# Nanobody variants against a bacterial HxlR-type domain

A proline in a valine- and proline-rich loop marked out the site examined on the target, a bacterial HTH hxlR-type domain-containing protein. Neighboring strands and helices added arginines and tyrosines. All structures and outcomes described here were computed from models of the interface, not measured.

Target sequence: MVIQPPKTYSCAFTFTLDKISGKWKSLVLWYLSNGTLRYSELRKHLAPITQKMLTQTLRELEADALIVRTVYPVVPPKVEYSLTPSAQKLVPIFHMLQEWGIEVGGELGVITACGLKK

Starting nanobody sequence: QVQLVESGGGSVQAGGSLRLSCAASGQLSSFSYVGWFRQAPGKEREGVAALDTGNGNTYYADSVKGRFTVSLDNAKNTVYLQMNSLKPEDTALYYCAAWYGDYDDPQIIEDLDYWGQGTQVTVSA

In silico complex, binder last:
């Protein structure tokens, strides 16, 4: 049994949305689906995200056990991010979301680059 | 913007202790990290200690582990470096710093967001 958060949910879908919805959380998880990334690499992928917003997003995902924050004990600390086993289960779902985006967004002619690879 | 002012430096014999303070004009808790760096004559600036303001975790250079302790007093908006069992090789100009985000290898230490002007620590044999 995972140590439960203080919040409860009447619907499993609402729980899922609370954990991954929002502009930045799903994108962080998407980019981490291809492997471990450093902070600066995530920042480049997610431009124009601010450092404050990226840091907050990463801390929330870590608190929800969706990412692992690996800290190398040097000064200043060097940090890498990867998906937890729980978050890895979301990867096929993200690919299905991508497929929907390719079909619908492609027909609308609004897809330029992202979502056309993998 | 935030100004950082170090104090508490001085001269001490080996085995002695000093406590450095760094007062800030802005809230230190708003940064991801606060910490201490040092530069000895003819050497590059090096990291000494850092504190994660979000979770309170601390990080130390191997050369100071067990001897130095970094702490943050949010009420006084001041970060401290308690230096015990000082050695002559600890002689340096000590700087405090505050920064957002996590350090990345492509970033030079000098590119951290805010720095103090430094306080001298001299440890005699």
């Amino acid at each position: 049994m995972v140590i439960q958060p203080p919040k409860t949910y009447s619907c499993a879908f609402t729980f899922t949305l609370d954990k991954i919805s929002g502009k930045w959380k799903s994108l962080v998880l998407w980019y981490l689906s291809n492997g471990t990334l450093r902070y600066s690499e995530l920042r480049k992928h997610l431009a124009p995200i601010t450092q404050k917003m990226l840091t907050q997003t990463l801390r929330e995902l870590e608190a929800d056990a969706l990412i692992v924050r690996t800290v190398y004990p040097v000064v200043p600390p060097k940090v890498e991010y990867s998906l937890t086993p729980s978050a890895q289960k979301l990867v096929p779902i993200f690919h299905m979301l991508q497929e929907w985006g390719i079909e619908v967004g492609g027909e609308l002619g609004v897809i330029t680059a992202c979502g056309l690879k993998k | 913007q935030v100004q950082l002012v170090e104090s508490g430096g001085g001269s001490v014999q080996a085995g002695g202790s000093l406590r450095l303070s760094c007062a800030a004009s802005g809230q230190l808790s708003s940064f991801s990290y606060v910490g201490w760096f040092r530069q000895a004559p003819g050497k590059e600036r090096e990291g000494v200690a850092a504190l994660d303001t979000g979770n309170g975790n601390t990080y130390y250079a191997d050369s100071v582990k067990g001897r130095f302790t970094v702490s943050l007093d949010n009420a006084k908006n001041t970060v401290y470096l308690q230096m015990n069992s000082l050695k002559p090789e600890d002689t340096a100009l000590y700087y405090c710093a505050a920064w957002y985000g996590d350090y990345d290898d492509p970033q030079i230490i000098e590119d951290l967001d805010y720095w103090g002007q430094g306080t001298q620590v001299t440890v005699s044999a």

Numbering runs sequentially along each chain and follows no antibody scheme. Residues belong to the nanobody unless identified as the target's. Each variant was built on, and compared with, the current lead, initially the starting design.

## CDR3 beside the target's Tyr39

The first variant was Gly101→Ile + Asp104→Leu + Asp105→Tyr. Gly101 had grazed the target's Tyr39, Gln51 and Thr55, Asp104 had hydrogen-bonded to its Ser40, and Asp105 had made no steady contact. The variant was predicted to bind worse. It could not be placed reliably on the target, and no single swap could be blamed.

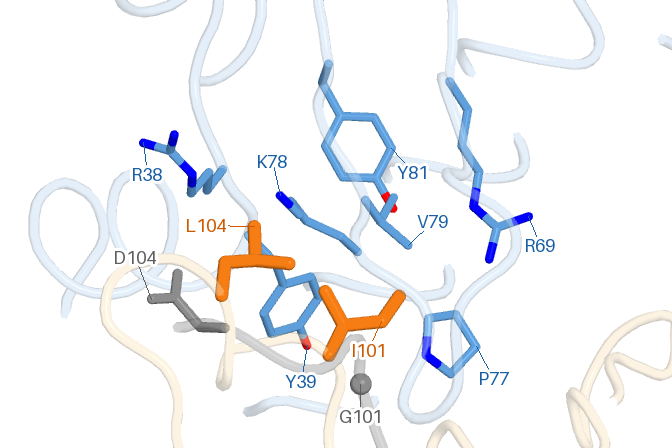
Asp104→Leu and Gly101→Ile near the target's Arg38, Tyr39 and Arg69, with old side chains gray, new ones orange and target residues blue. Each close-up shows one of several predicted models, with close polar atoms joined by dashes; the text counts only contacts that most of the models share.

Tyr103→Phe removed the hydroxyl from a ring resting on the target's Pro76. Predicted affinity was about the same. Phe103 only brushed the target's Pro76 and Pro77, suggesting that neither the hydroxyl nor close packing mattered much here.

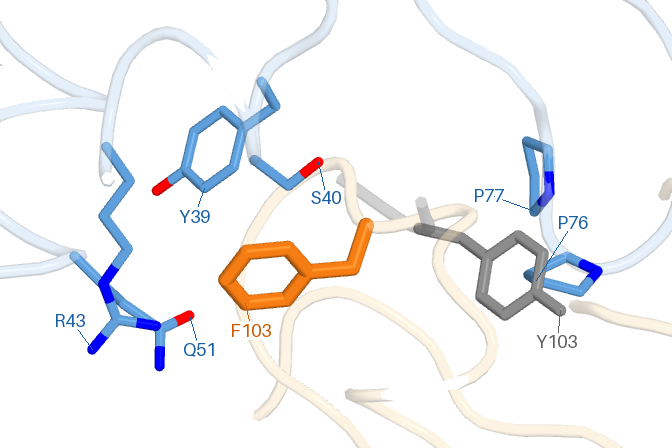
Tyr103→Phe beside the target's Pro76 and Pro77.

Asp102→Ala shortened a side chain lying against the target's Tyr39 and Val79. Predicted binding held steady. Alanine kept only slight contact with the target's Tyr39, while the target's Arg59 exchanged a salt bridge with Asp52 for a hydrogen bond to the Phe31 backbone. The carboxylate at 102 appeared dispensable.

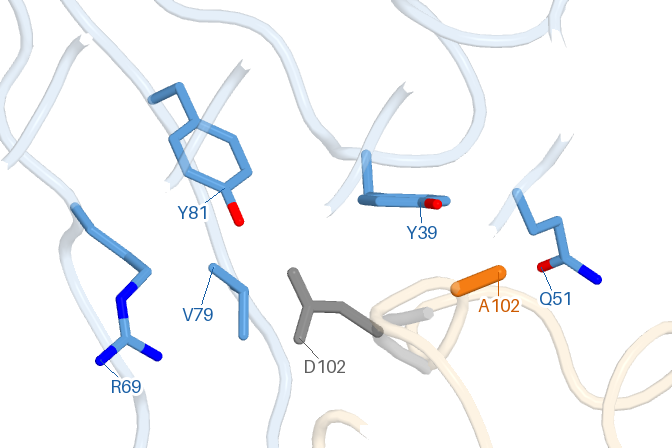
Asp102→Ala near the target's Tyr39 and Val79.

Asp102→Pro replaced the same packing residue. This variant was expected to be a weaker binder, and its position on the target was uncertain. Since alanine had been tolerated, proline's backbone restriction was a likelier cause than the missing charge.

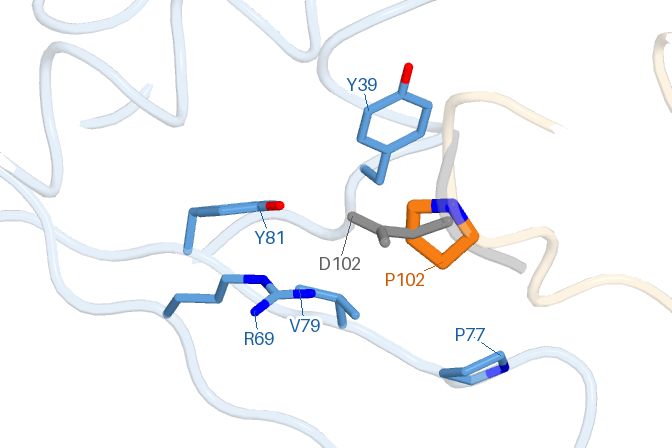
Asp102→Pro with the target's Tyr39, Arg69 and Val79.

Gly101→Asp added an acidic side chain where glycine had only skimmed the target's Tyr39, Gln51 and Thr55. Predicted affinity rose sharply, and the variant became the current lead. Asp101 formed a salt bridge with the target's Arg69, hydrogen-bonded to its Tyr81 and packed against its Tyr39 and Val79. The target's Arg59 left Asp52 and hydrogen-bonded to Thr53 and the backbones of Ser29 and Phe31, while Asp102 lost contact with the target's Val79. The carboxylate probably anchored CDR3 by pairing with charged and polar groups that glycine could not engage.

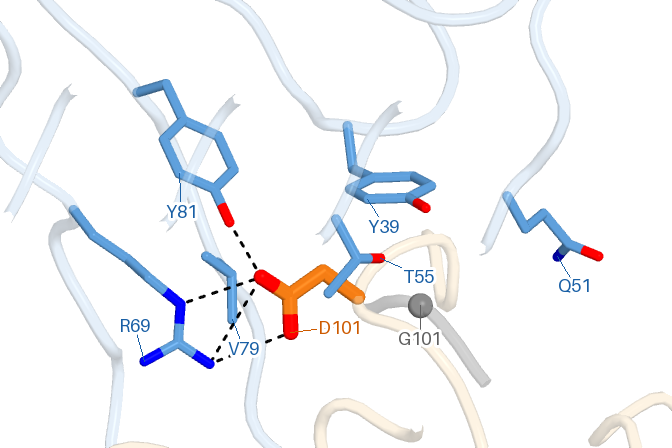
Gly101→Asp among the target's Tyr39, Arg69, Val79 and Tyr81.

## Around the target's arginines and proline loop

In CDR2, Gly54→Gln lengthened a residue that had scarcely reached the target's Arg59. Predicted affinity did not shift appreciably. Glutamine lay against that arginine and hydrogen-bonded to it, but such a bond may merely replace one with water.

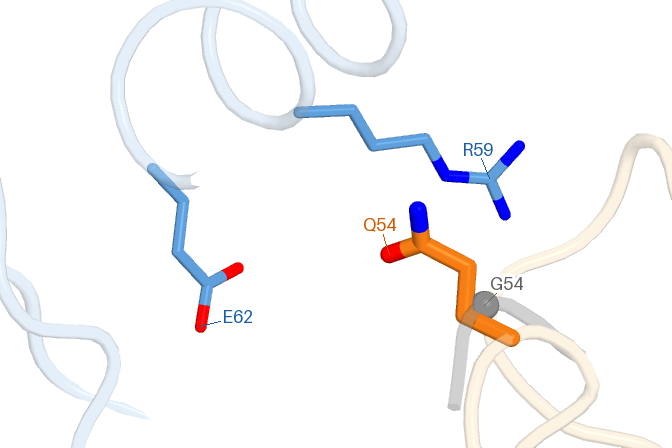
Gly54→Gln near the target's Arg59 and Glu62.

Trp99→Leu shrank a CDR3 residue that sat against the target's Pro76. The result was a large predicted loss. Leucine still touched the proline, but Ile109 no longer did. The Ser29 backbone bond to the target's Arg59 and an Asp102 salt bridge to its Arg43 also disappeared. Tryptophan's broad ring probably both cradled the proline and supported the surrounding loops.

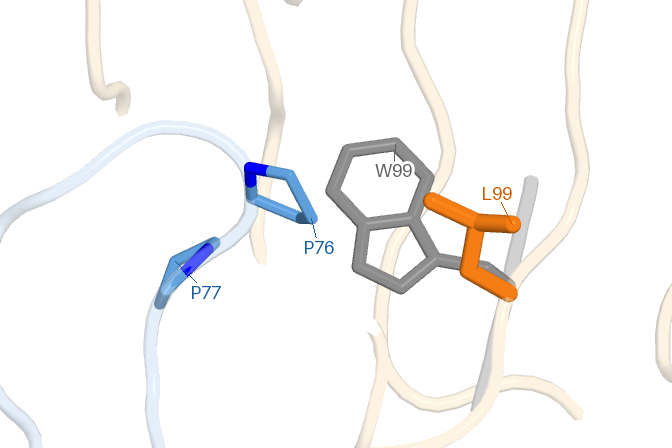
Trp99→Leu beside the target's Pro76 and Pro77.

Tyr33→Ser removed a CDR1 ring that had packed against the target's Pro77 and Val79 and hydrogen-bonded to its Arg69. The variant was predicted to bind about as well as the current lead. Ser33 made no lasting contact, and Ala50 lost the target's Pro77. However, Tyr103 now packed against that proline and hydrogen-bonded to its backbone, and Pro106 reached the target's Val74, so CDR3 may have compensated.

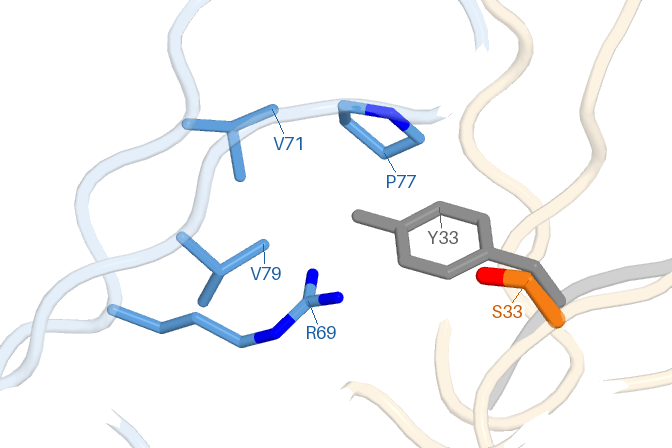
Tyr33→Ser with the target's Arg69, Pro77 and Val79.

Asp101→Ala deleted the carboxylate bound to the target's Arg69 and Tyr81. Predicted affinity fell steeply. Alanine retained only the packing against the target's Tyr39, and the CDR1 backbone bonds to its Arg59 were lost. Asp102 took over the salt bridge to the target's Arg69, yet this did not rescue the variant, suggesting that the exact placement of the charge mattered.

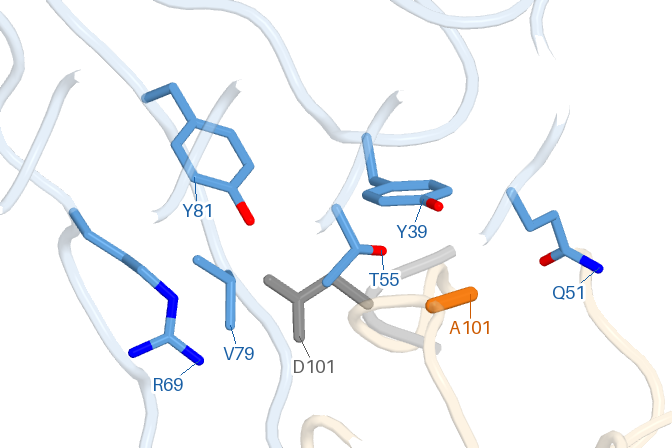
Asp101→Ala among the target's Tyr39, Arg69 and Tyr81.

Tyr33→Phe + Tyr100→Asn + Asp101→Glu altered both residues just described, along with Tyr100, which had lain across the target's Tyr39, Gln51, Lys52 and Thr55. The combination was predicted to bind worse. Phe33 kept its packing without the hydrogen bond, Glu101 reproduced aspartate's contacts, and Asn100 touched only the target's Gln51. Phe31 and Thr53 lost their bonds to the target's Arg59. Reduced packing at 100 or the longer acid at 101 could have contributed, but the swaps were not separated.

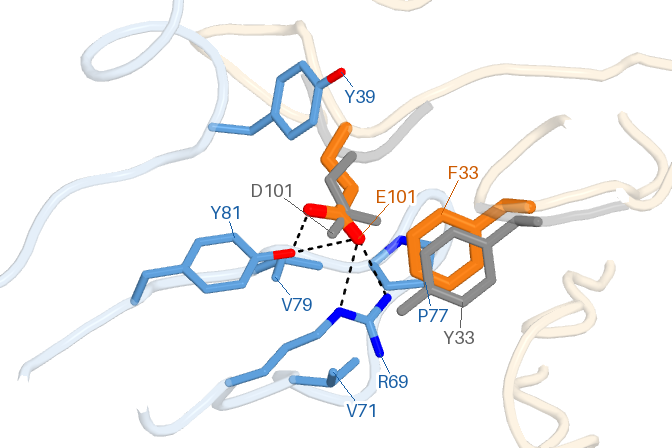
Asp101→Glu and Tyr33→Phe near the target's Arg69, Pro77, Val79 and Tyr81.

Asp52→Gly removed a CDR2 side chain salt-bridged to the target's Arg69. A predicted loss followed. Glycine made no stable contact, and Ile109 slipped off the target's Pro76. The arginine apparently benefited from Asp52 even with Asp101 present.

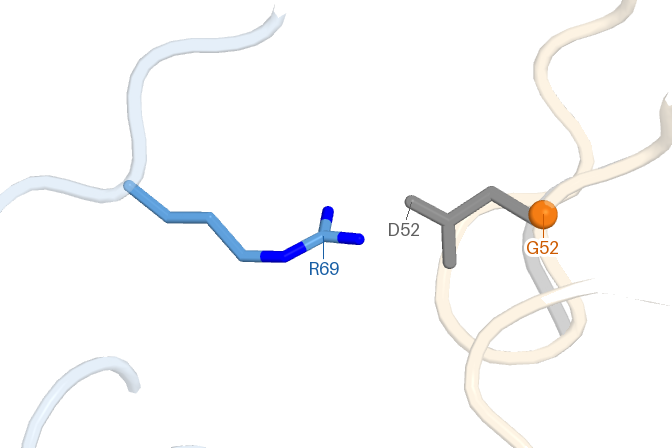
Asp52→Gly beside the target's Arg69.

## CDR1 and neighboring positions

Ser32→Tyr enlarged a residue in light contact with the target's Thr55, Arg59 and Arg69. The variant was expected to be a much weaker binder. Tyrosine packed against all of these and hydrogen-bonded to the target's Arg69, but the bonds from Ser29 to its Arg59 and from Asp102 to its Gln51 were lost. The ring may have crowded the polar network despite making contacts of its own.

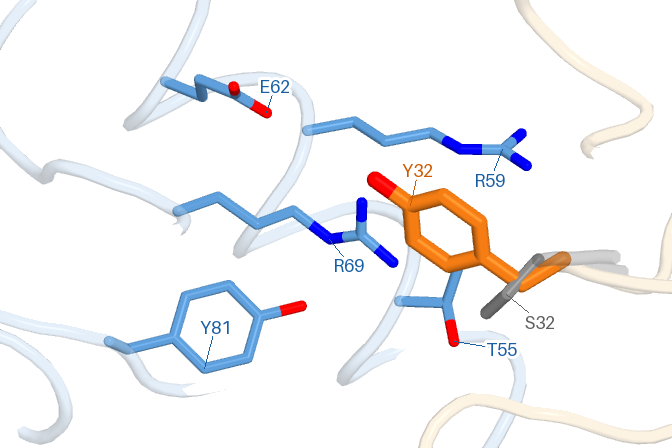
Ser32→Tyr among the target's Thr55, Arg59 and Arg69.

Ser30→Arg + Ser32→Pro + Asn55→Ser changed residues that had only glanced the target, Ser30 at its Thr55, Ser32 at its Thr55, Arg59 and Arg69, and Asn55 at its Arg69. Predicted affinity dropped substantially, and no dependable binding orientation emerged. Positive charge near a basic surface and a proline-constrained CDR1 were both plausible causes, though neither was isolated.

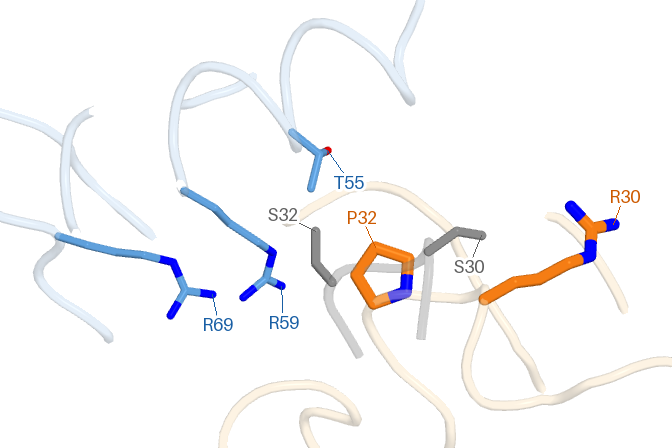
Ser32→Pro and Ser30→Arg with the target's Thr55, Arg59 and Arg69.

Tyr33→Phe, now on its own, removed the hydroxyl bonded to the target's Arg69 from the ring covering its Pro77 and Val79. This variant was predicted to bind better and became the current lead. Phe33 preserved the packing. The hydroxyl may have been unhelpful beside an arginine already paired with Asp52 and Asp101, which would also help explain why serine had been tolerated. The earlier combined loss therefore probably involved position 100 or 101.

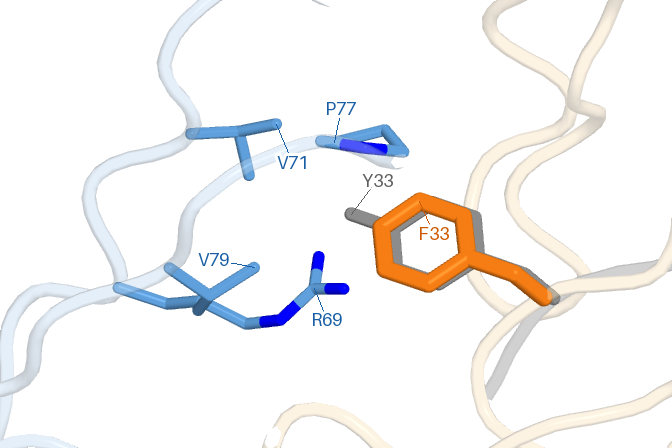
Tyr33→Phe beside the target's Arg69, Pro77 and Val79.

Gly54→Gln was repeated in this background, where glycine still made only marginal contact with the target's Arg59. There was again no clear predicted gain or loss. Glutamine now hydrogen-bonded to the target's Glu62, a change of partner consistent with a loosely held side chain.

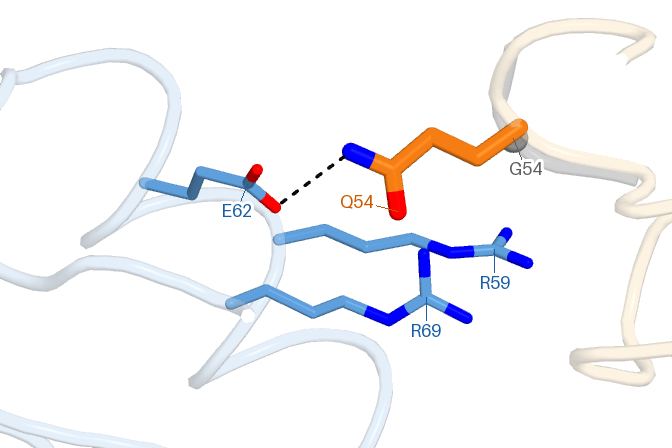
Gly54→Gln near the target's Arg59, Glu62 and Arg69.

In Ser30→Asp + Tyr103→Val + Glu110→Trp, the serine had brushed the target's Lys52, Thr55 and Arg59, the tyrosine had packed against its Pro76, and the glutamate had lacked a steady partner. Predicted affinity rose, and all three swaps were carried into the current lead. Asp30 formed a salt bridge with the target's Lys52, Val103 stayed against its Pro76, and Trp110 made no consistent contact. Asp104 gained a hydrogen bond to the target's Ser40 as Asp102 moved off that serine, and Pro106 met the target's Val74. The salt bridge offered a plausible explanation, but the gain could be credited only to the combination.

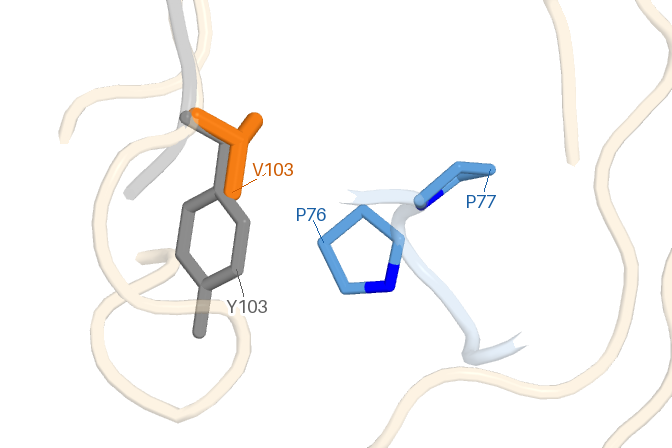
Tyr103→Val beside the target's Pro76 and Pro77.

Ser29→Arg replaced a residue whose backbone hydrogen-bonded to the target's Arg59. Predicted binding was essentially unchanged. The bond persisted, presumably because it did not depend on the side chain.

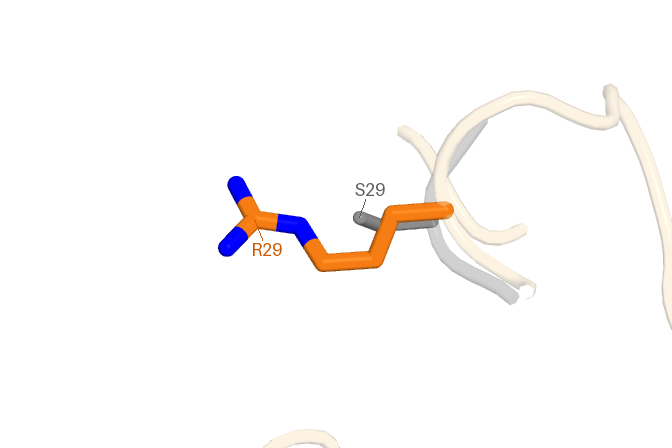
Ser29→Arg, with no target residue close enough to be drawn.

Gly54→Ser placed a small polar group where glycine had lightly touched the target's Arg59. The variant was expected to be a comparable binder. Serine only grazed the target's Arg59 and Arg69, and like glutamine it appeared to add little.

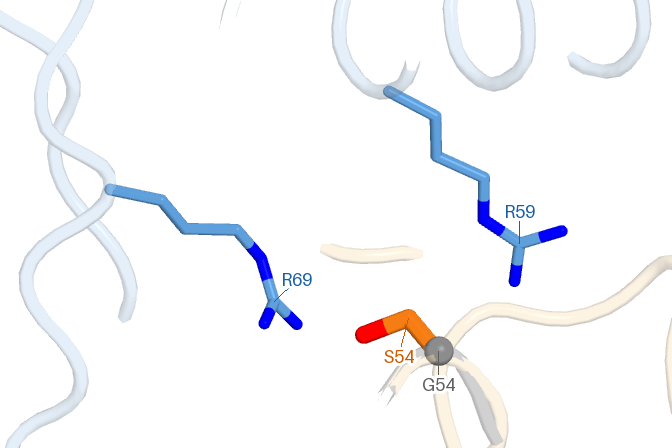
Gly54→Ser near the target's Arg59 and Arg69.

## The whole interface

The best design carried Ser30→Asp + Tyr33→Phe + Gly101→Asp + Tyr103→Val + Glu110→Trp. It was predicted to bind far better than the starting nanobody, and its interface was modelled with confidence.

Final nanobody sequence: QVQLVESGGGSVQAGGSLRLSCAASGQLSDFSFVGWFRQAPGKEREGVAALDTGNGNTYYADSVKGRFTVSLDNAKNTVYLQMNSLKPEDTALYYCAAWYDDVDDPQIIWDLDYWGQGTQVTVSA

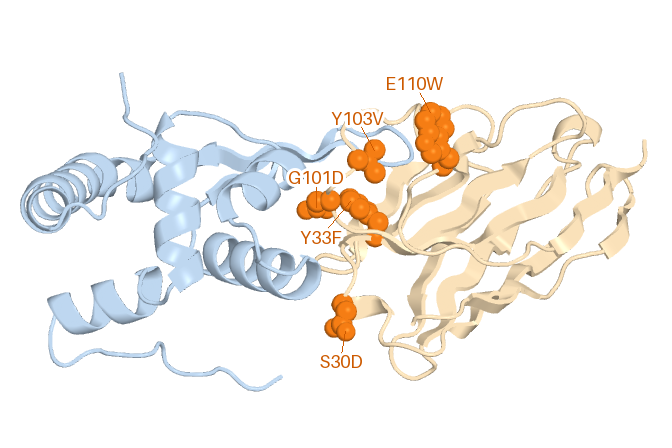
The final complex, with the target pale blue, the nanobody pale orange and side chains that differ from the start shown as orange spheres.

The predictions favored acidic side chains facing the target's basic residues. Asp101, reaching the target's Arg69 and Tyr81, had the strongest support, with Asp52 sharing that arginine. Asp30 paired with the target's Lys52, although it was never tested alone. The target's Arg59 was held by Thr53 and the backbones of residues 29 and 31.

On the target's proline loop, the models favored tryptophan at 99 against Pro76 and phenylalanine at 33 against Pro77 and the adjoining Val79. Phe37, Ala50, Tyr59, Val103, Pro106 and Ile109 completed this largely nonpolar surface, while Tyr100 covered the target's Tyr39, Gln51 and Thr55. Positions 29, 54 and 103 tolerated the alternatives tried.

The predictions argued against removing the acid at 52 or 101, shrinking Trp99 to leucine, placing a bulky ring at 32 or putting proline at 102. Added contacts alone did not ensure a predicted gain, and the largest losses in variants that could be placed on the target coincided with disturbance of the existing bonds to its Arg59.